Interviewer: The target is a pyridoxamine 5'-phosphate oxidase N-terminal domain-containing protein from Candidatus Tectomicrobia.

Target sequence: MAVPIPESHMRLLTEPIIAHLATIMPDGRPQVNPVWCDYDGTNVRVNAADDRQKSRNMVKRHYATVFLADGPYFWMEIRGRVIDVTKDGAMDHMHVMAKKYTGRDRYTPLREGETRVMYTIDPERVVVFGS

Starting minibinder: SDEEEKIMEKLAEVMKEANGPQGFPSLVFVLMELMDEKGFSEKKAMKIIRKFLKKYLGMSEDEIAPAMKKLKAYYDIMQNQ

In silico complex, binder last:
Amino acid sequence: MAVPIPESHMRLLTEPIIAHLATIMPDGRPQVNPVWCDYDGTNVRVNAADDRQKSRNMVKRHYATVFLADGPYFWMEIRGRVIDVTKDGAMDHMHVMAKKYTGRDRYTPLREGETRVMYTIDPERVVVFGS
Amino acid sequence: SDEEEKIMEKLAEVMKEANGPQGFPSLVFVLMELMDEKGFSEKKAMKIIRKFLKKYLGMSEDEIAPAMKKLKAYYDIMQNQ
């Protein structure tokens, strides 16, 4: 069951703040990458081309952590589990993300043949800092 | 060039209308317009934006350098995710 996001830190998910996504490599070590994210009211969503290492990590090892910060004294760590992996609606989601992070209504990929996948991450634990 | 100057005048119009003087989302929007609609390479589009910030907005190098670094970072994240 998804843990609610504290209202004090909700803007870290709704504003176009670059998230840092930690995923689990095959050898158990963490990999961390900057990503776009959004929040559907319950879960955190990220979108990645299906050929990225973070994509392969999330398919095989279902735990992911999302870190969002506005400076070093106001941040949120969302420890979560990947509960859905889908291509359905993934391009529509990229259009939503493009609007959030760039202001454009549509995402325009630079490479043909790119396959987009939407990863839905259920918050299991939320840690916040700052006020 | 005459083409670059014409584009810079158009950029001034876009910046006034799209997001106003608010900052970074406007520059990412502009970068994507230059690449998608005008067909410029990333490198050339970045040069045009840098010239615009200096010439049309009168920004100092101390202001331009971090703005361009942030713009590049957003673009790279977009490409690599």

Every structure here, and every verdict on binding, is computed rather than measured.

Is the binder variant with Val28Ala, Met32Val and Glu33Met worth pursuing?

Designer: No, it's predicted to bind worse. In the starting binder's helix 2, Val28 rests on target Thr102, while Met32 lies against target Arg104 and Glu33 forms a salt bridge with it. The variant has no reliable pose. Smaller side chains and a lost charge could both contribute.

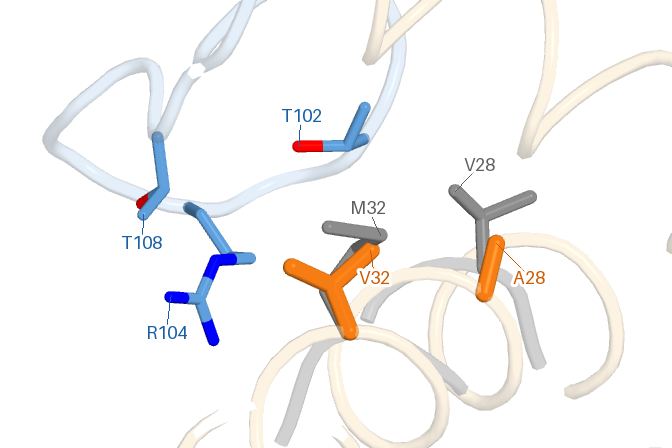
Met32Val and Val28Ala overlaid on the earlier pose, with old side chains gray, new ones orange and target Thr102, Arg104 and Thr108 blue. Here and below, any dashes link polar atoms that lie close in one sampled model; some don't hold up in repeat predictions, and the text doesn't count them.

Interviewer: Quick sanity check on Ile77Leu with Asn80His: gain, loss, or wash?

Designer: A predicted loss. In helix 4, Ile77 fits against target Ile18, Pro34 and Val35, and Asn80's backbone hydrogen-bonds to target Arg52 and Lys54. Different side-chain shapes may disturb that fit, but the variant can't be placed with confidence.

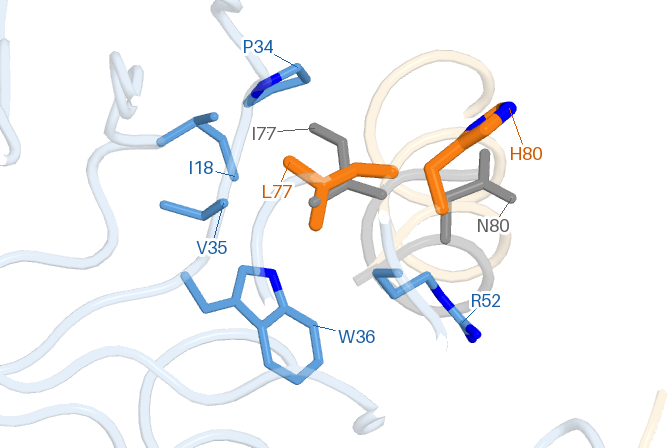
Ile77Leu and Asn80His near target Ile18, Pro34, Val35 and Arg52.

Interviewer: Tell me whether Gln81Leu affects binding.

Designer: It seems to: predicted binding weakens. Gln81, the binder's last residue, lies on target Trp36 and hydrogen-bonds to its backbone, while its own backbone bonds to target Arg52 and Arg116. Leucine's side chain can't hydrogen-bond, which may matter in this setting, though its pose is uncertain.

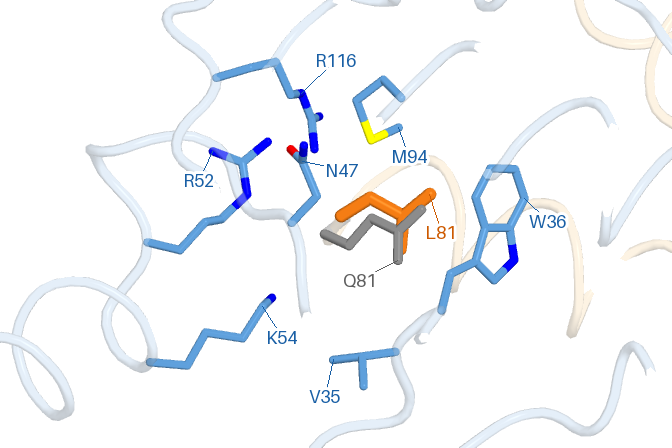
Gln81Leu among target Trp36, Arg52, Met94 and Arg116.

Interviewer: Is Pro25His with Met78Gly worth pursuing?

Designer: No, it's expected to bind worse. Pro25, in helix 2, only grazes target Thr102, while Met78, in helix 4, leans on target Trp36. Glycine removes that side chain and tends to loosen helices, but without a dependable pose I can't apportion blame.

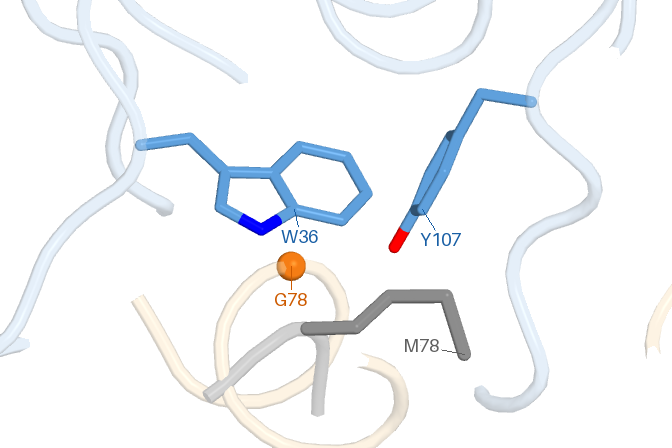
Met78Gly beside target Trp36 and Tyr107.

Interviewer: Phe29Ala, Asn80Gln and Gln81Asn: gain, loss, or wash?

Designer: A computed loss, with no clear binding mode. Alanine removes the helix 2 ring that covers target Gly103 and Arg104, and the shorter Asn81 may not reach target Trp36's backbone. Position 80 binds through its backbone, so its role is harder to read.

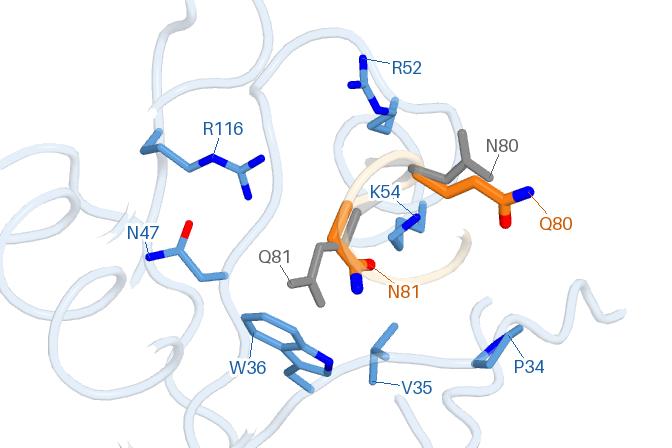
Gln81Asn and Asn80Gln near target Trp36, Arg52 and Lys54.

Interviewer: Tell me whether Phe29Asp, Ala67Ser and Gln81Leu affect binding.

Designer: They seem to: modelled binding weakens. The binder gives up Phe29's ring and Gln81's amide, while Ala67, in helix 4, has no lasting contact to lose. No trustworthy pose shows what replaces them. The starting sequence remains the best design so far.

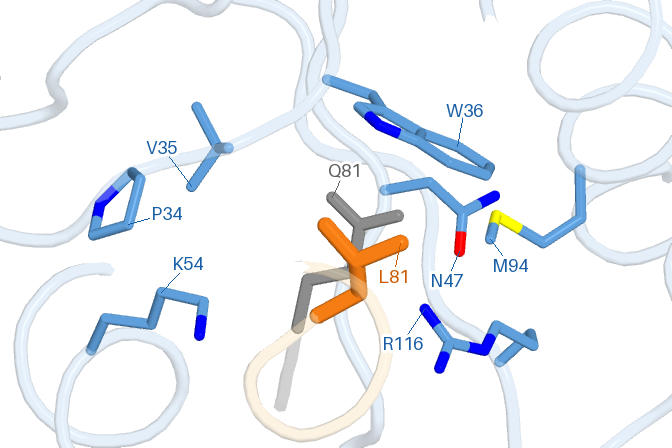
Gln81Leu with target Val35, Trp36 and Met94.

Interviewer: Is the variant with Pro25Phe, Phe29Ser and Gln81Leu worth pursuing?

Designer: Yes, it's predicted to bind better, and all three mutations carry forward. Phe25 reaches target Ile18, Trp36, Tyr101 and Thr102, while Ser29 makes only light contact. Leu81 nestles against target Val35, Trp36 and Met94, keeping the backbone bonds to both arginines.

The pose shifts, too. Binder Gln22 now hydrogen-bonds to target Lys100's backbone, and binder Val28 leaves target Thr102. Target Arg104 loses binder Met32 and Asp36 and gains a like-charged neighbor in binder Lys10. Since Gln81Leu alone is unfavorable, I infer that leucine's value depends on its surroundings, perhaps on Phe25 anchoring this pose.

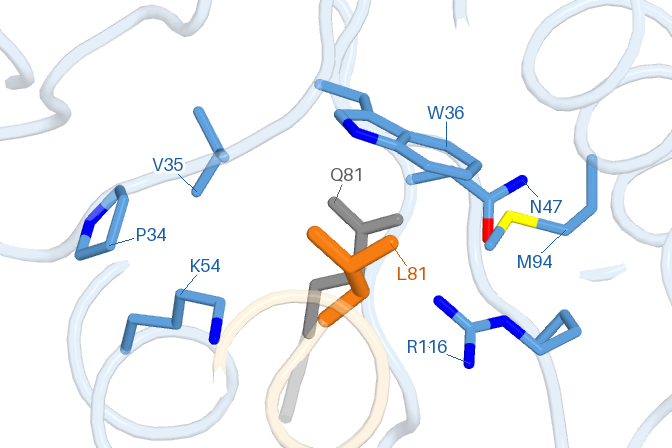
Gln81Leu with target Val35, Trp36, Met94 and Arg116.

Interviewer: Quick check on Gln22Met, Tyr74Trp and Asn80Thr: gain, loss, or wash?

Designer: A large predicted loss. Gln22, in helix 2, touches target Pro16, Tyr101 and Thr102, and methionine can't reproduce its bond to target Lys100. In helix 4, tryptophan adds bulk near target Ile18, and threonine might distort the backbone that binds target Arg52 and Lys54. With the pose unresolved, all three are suspects.

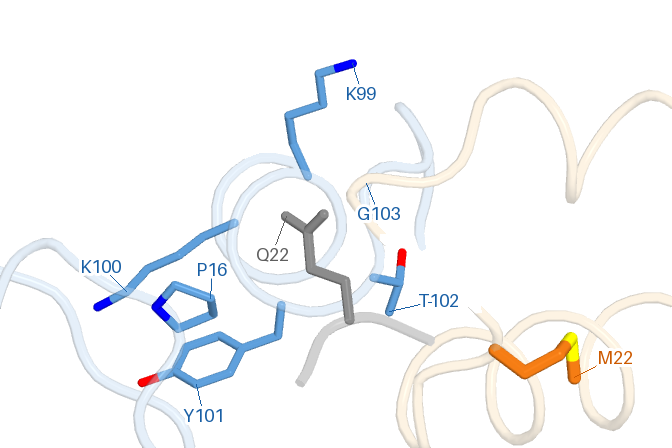
Gln22Met overlaid on the earlier pose, near target Pro16, Lys100, Tyr101 and Thr102.

Interviewer: Tell me whether Ser26Ala affects binding.

Designer: It seems to: predicted binding improves greatly, so it stays. Ser26, in helix 2, hydrogen-bonds to target Thr102's backbone, whereas alanine just brushes target Thr102 and Arg104. Those contacts don't explain the gain. Alanine favors helices and costs less to shield from water, which may outweigh the lost bond.

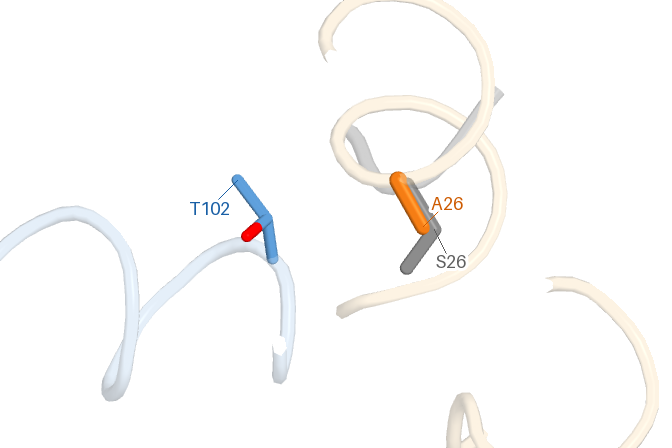
Ser26Ala beside target Thr102.

Interviewer: Is Asp36Ala with Ala73Phe worth pursuing?

Designer: Yes, it's expected to bind better and becomes the best design so far. Asp36, in helix 2, sits against target Thr108, while alanine skims target Thr108, Pro109 and Leu110. Position 73, in helix 4, has no consistent contact either way. Removing a charge beside a partly nonpolar loop may help, but this step doesn't separate the mutations.

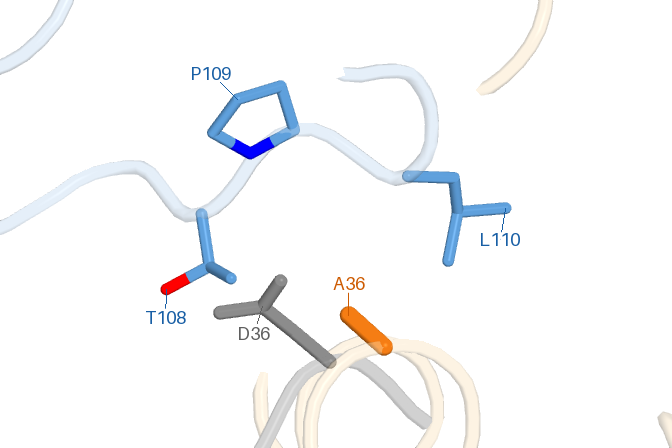
Asp36Ala by target Thr108, Pro109 and Leu110.

Interviewer: Phe25Asn with Leu81Gln: gain, loss, or wash?

Designer: A large computed loss. Asn25 hydrogen-bonds to target Tyr101's backbone but gives up target Ile18 and Trp36. Gln81 regains its bond to target Trp36's backbone but leaves target Val35 and Met94. In this pose, the added hydrogen bonds apparently can't repay the lost hydrophobic packing.

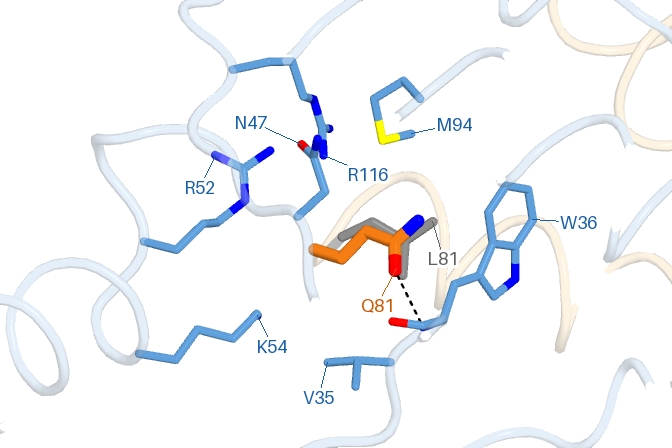
Leu81Gln among target Val35, Trp36, Arg52 and Met94.

Interviewer: Tell me whether Phe25Lys and Leu81Asp affect binding.

Designer: They seem to: predicted binding weakens sharply, and no convincing pose emerges. Both original side chains occupy largely nonpolar surfaces around target Trp36. Burying charges there is probably costly, even with target arginines near binder position 81.

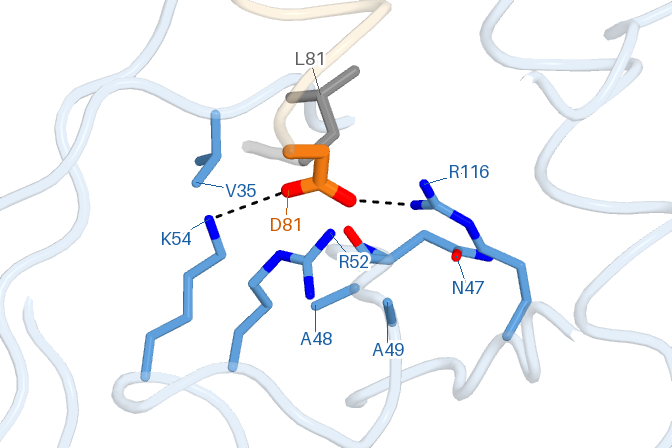
Leu81Asp near target Val35, Arg52, Lys54 and Arg116.

Interviewer: Is the variant with Val30Ile, Ala36Ser and Met78Ala worth pursuing?

Designer: No, it's modelled as binding worse. In helix 2, Ile30 settles against target Arg104 and Ser36 against target Leu110. But Ala78 loses methionine's hold on target Trp36 and Tyr107. Uncovering those rings is my likeliest explanation, consistent with the Met78Gly step, although neither isolates that position.

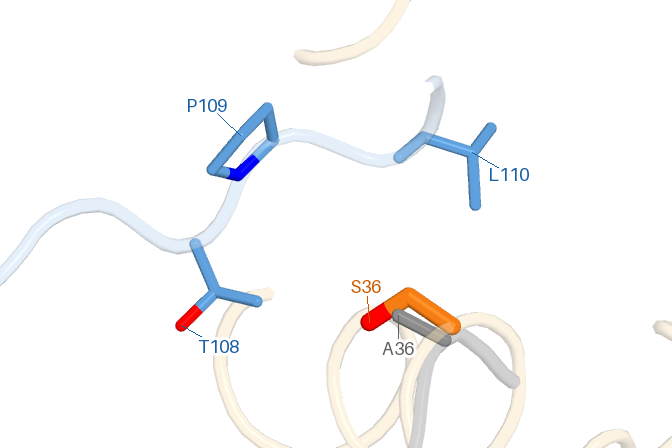
Ala36Ser by target Thr108, Pro109 and Leu110.

Interviewer: Sanity check on Lys10Arg, Phe25Tyr and Tyr74Met: gain, loss, or wash?

Designer: A heavy predicted loss. Arg10, in helix 1, keeps a positive charge near target Arg104. Tyr25 retains most of phenylalanine's partners but loses target Trp36, and Met74 drops tyrosine's contact with target Ile18. Binder Met78 also slips off target Tyr107. The extra hydroxyl at 25 may fit poorly, though the other mutations could share responsibility.

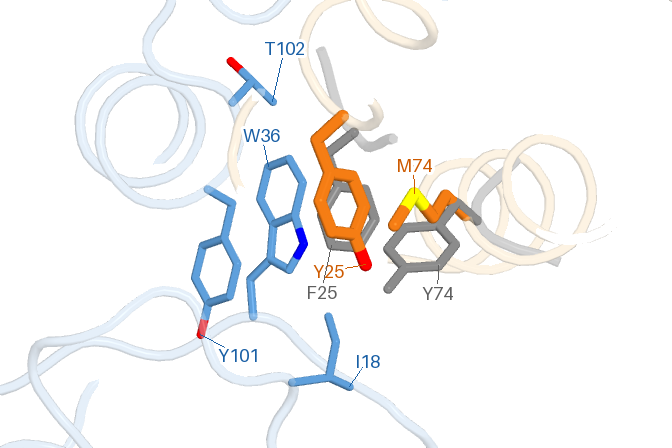
Phe25Tyr and Tyr74Met with target Ile18, Trp36, Tyr101 and Thr102.

Interviewer: Tell me whether Pro21Ala, Glu33Gln and Leu81Phe affect binding.

Designer: They seem to: computed binding weakens greatly. Ala21, in helix 2, makes fuller contact with target Pro16, but Gln33 reduces the salt bridge with target Arg104 to a hydrogen bond. Phe81 loses target Met94 and the backbone bond to target Arg116. The missing charge and the bulky ring may both cost something.

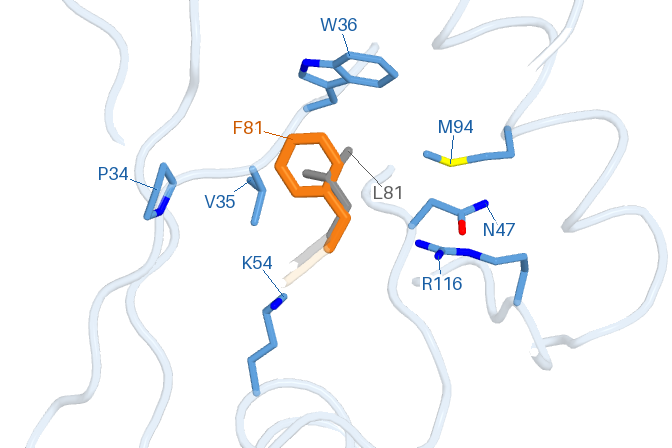
Leu81Phe among target Val35, Trp36, Met94 and Arg116.

Interviewer: Is Ser29Ala with Leu81Ile worth pursuing?

Designer: No, it's predicted to bind far worse. Ala29 still touches target Thr102 but lacks serine's hydrogen bond to target Arg104, present in the best design so far. Ile81 keeps target Trp36 and Met94 but misses Val35. That suggests the hydroxyl, leucine's branching pattern or both matter, however conservative the mutations look.

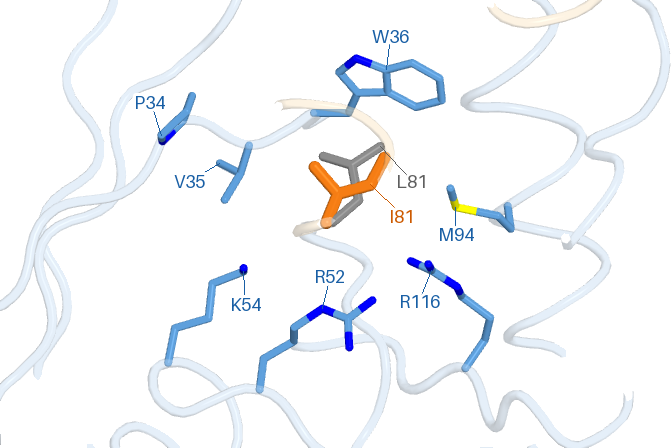
Leu81Ile beside target Val35, Trp36 and Met94.

Interviewer: Pro21Lys with Gln79Leu: gain, loss, or wash?

Designer: A predicted gain, and both are kept. Where proline hardly meets target Pro16, Lys21 lies against it and forms a salt bridge with target Glu15, despite target Arg11 nearby. Leu79, in helix 4, preserves a backbone bond to target Arg52. Binder Gln22 adds a bond to target Lys99's backbone, and binder Glu37 reaches target Thr108. The salt bridge is a plausible cause, but it isn't tested alone.

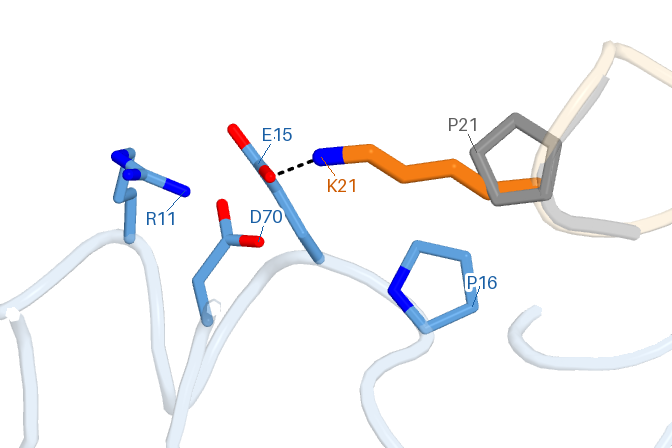
Pro21Lys near target Arg11, Glu15, Pro16 and Asp70.

Interviewer: Tell me whether Glu5Lys, Glu37Lys and Met78Glu affect binding.

Designer: They don't appear to in the predictions, so they aren't adopted. Position 5, in helix 1, has no stable contact, and Lys37, in helix 2, eases off target Thr108. Glu78 still lies on target Trp36 and Tyr107, so its carbon chain may stand in for methionine's. Contacts gained and lost elsewhere may balance out.

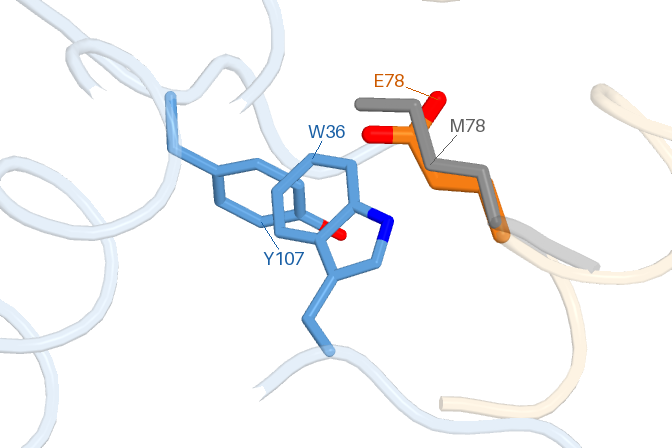
Met78Glu beside target Trp36 and Tyr107.

Interviewer: Is the Ile77Val variant worth pursuing?

Designer: Not for binding, which is predicted to stay about the same. Both side chains rest on target Pro34, so isoleucine's extra carbon seems dispensable in this pose. The binder keeps Ile77.

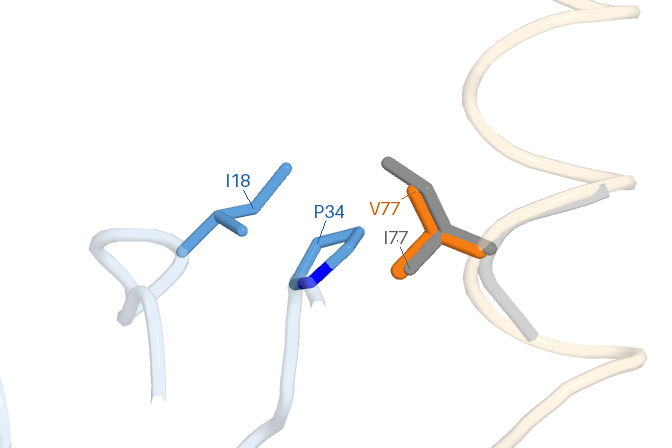
Ile77Val near target Ile18 and Pro34.

Interviewer: Which design comes out best overall?

Designer: The one carrying Pro21Lys, Pro25Phe, Ser26Ala, Phe29Ser, Asp36Ala, Ala73Phe, Gln79Leu and Gln81Leu. It has a confidently modelled interface and is predicted to bind far better than the start.

Its sequence: SDEEEKIMEKLAEVMKEANGKQGFFALVSVLMELMAEKGFSEKKAMKIIRKFLKKYLGMSEDEIAPAMKKLKFYYDIMLNL

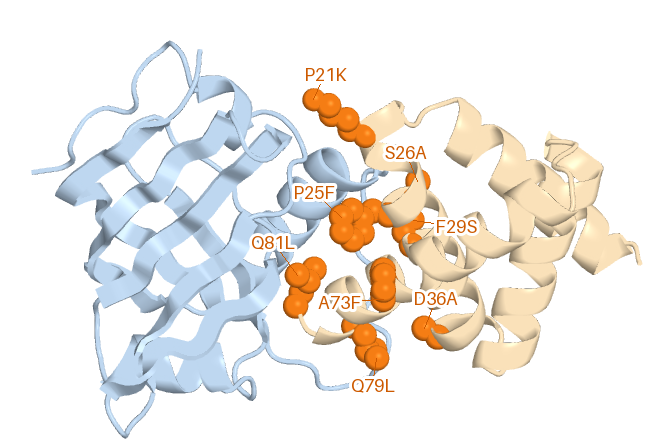
The whole final complex, with the target pale blue, the binder pale orange and side chains that differ from the start as orange spheres.

Interviewer: What does this target want from a binder?

Designer: The predictions favor closely fitted hydrophobic packing around target Trp36. The binder supplies phenylalanine at 25, a side chain at 78 long enough to reach target Tyr107 as well, and leucine at 81, which is favored only alongside other mutations. Alanine is preferred over serine at 26, the only gain traced to a single mutation. Isoleucine or valine serves at 77.

Around that core, the favored design pairs binder Lys21 with target Glu15, binder Gln22 with the backbone of target Lys99 and Lys100, and binder Ser29 and Glu33 with target Arg104. Binder Met32, Met35 and Ala36 cover target Leu110, and the backbone of binder residues 79 to 81 holds target Arg52.

The predictions argue against polar or charged replacements at binder positions 25 and 81 in this pose, and even against close relatives: tyrosine at 25, isoleucine or phenylalanine at 81. They also disfavor trimming 78 to alanine or glycine, or removing the polar groups at 22 and 29 or the charge at 33. Those warnings come from combined mutations, so each is an inference.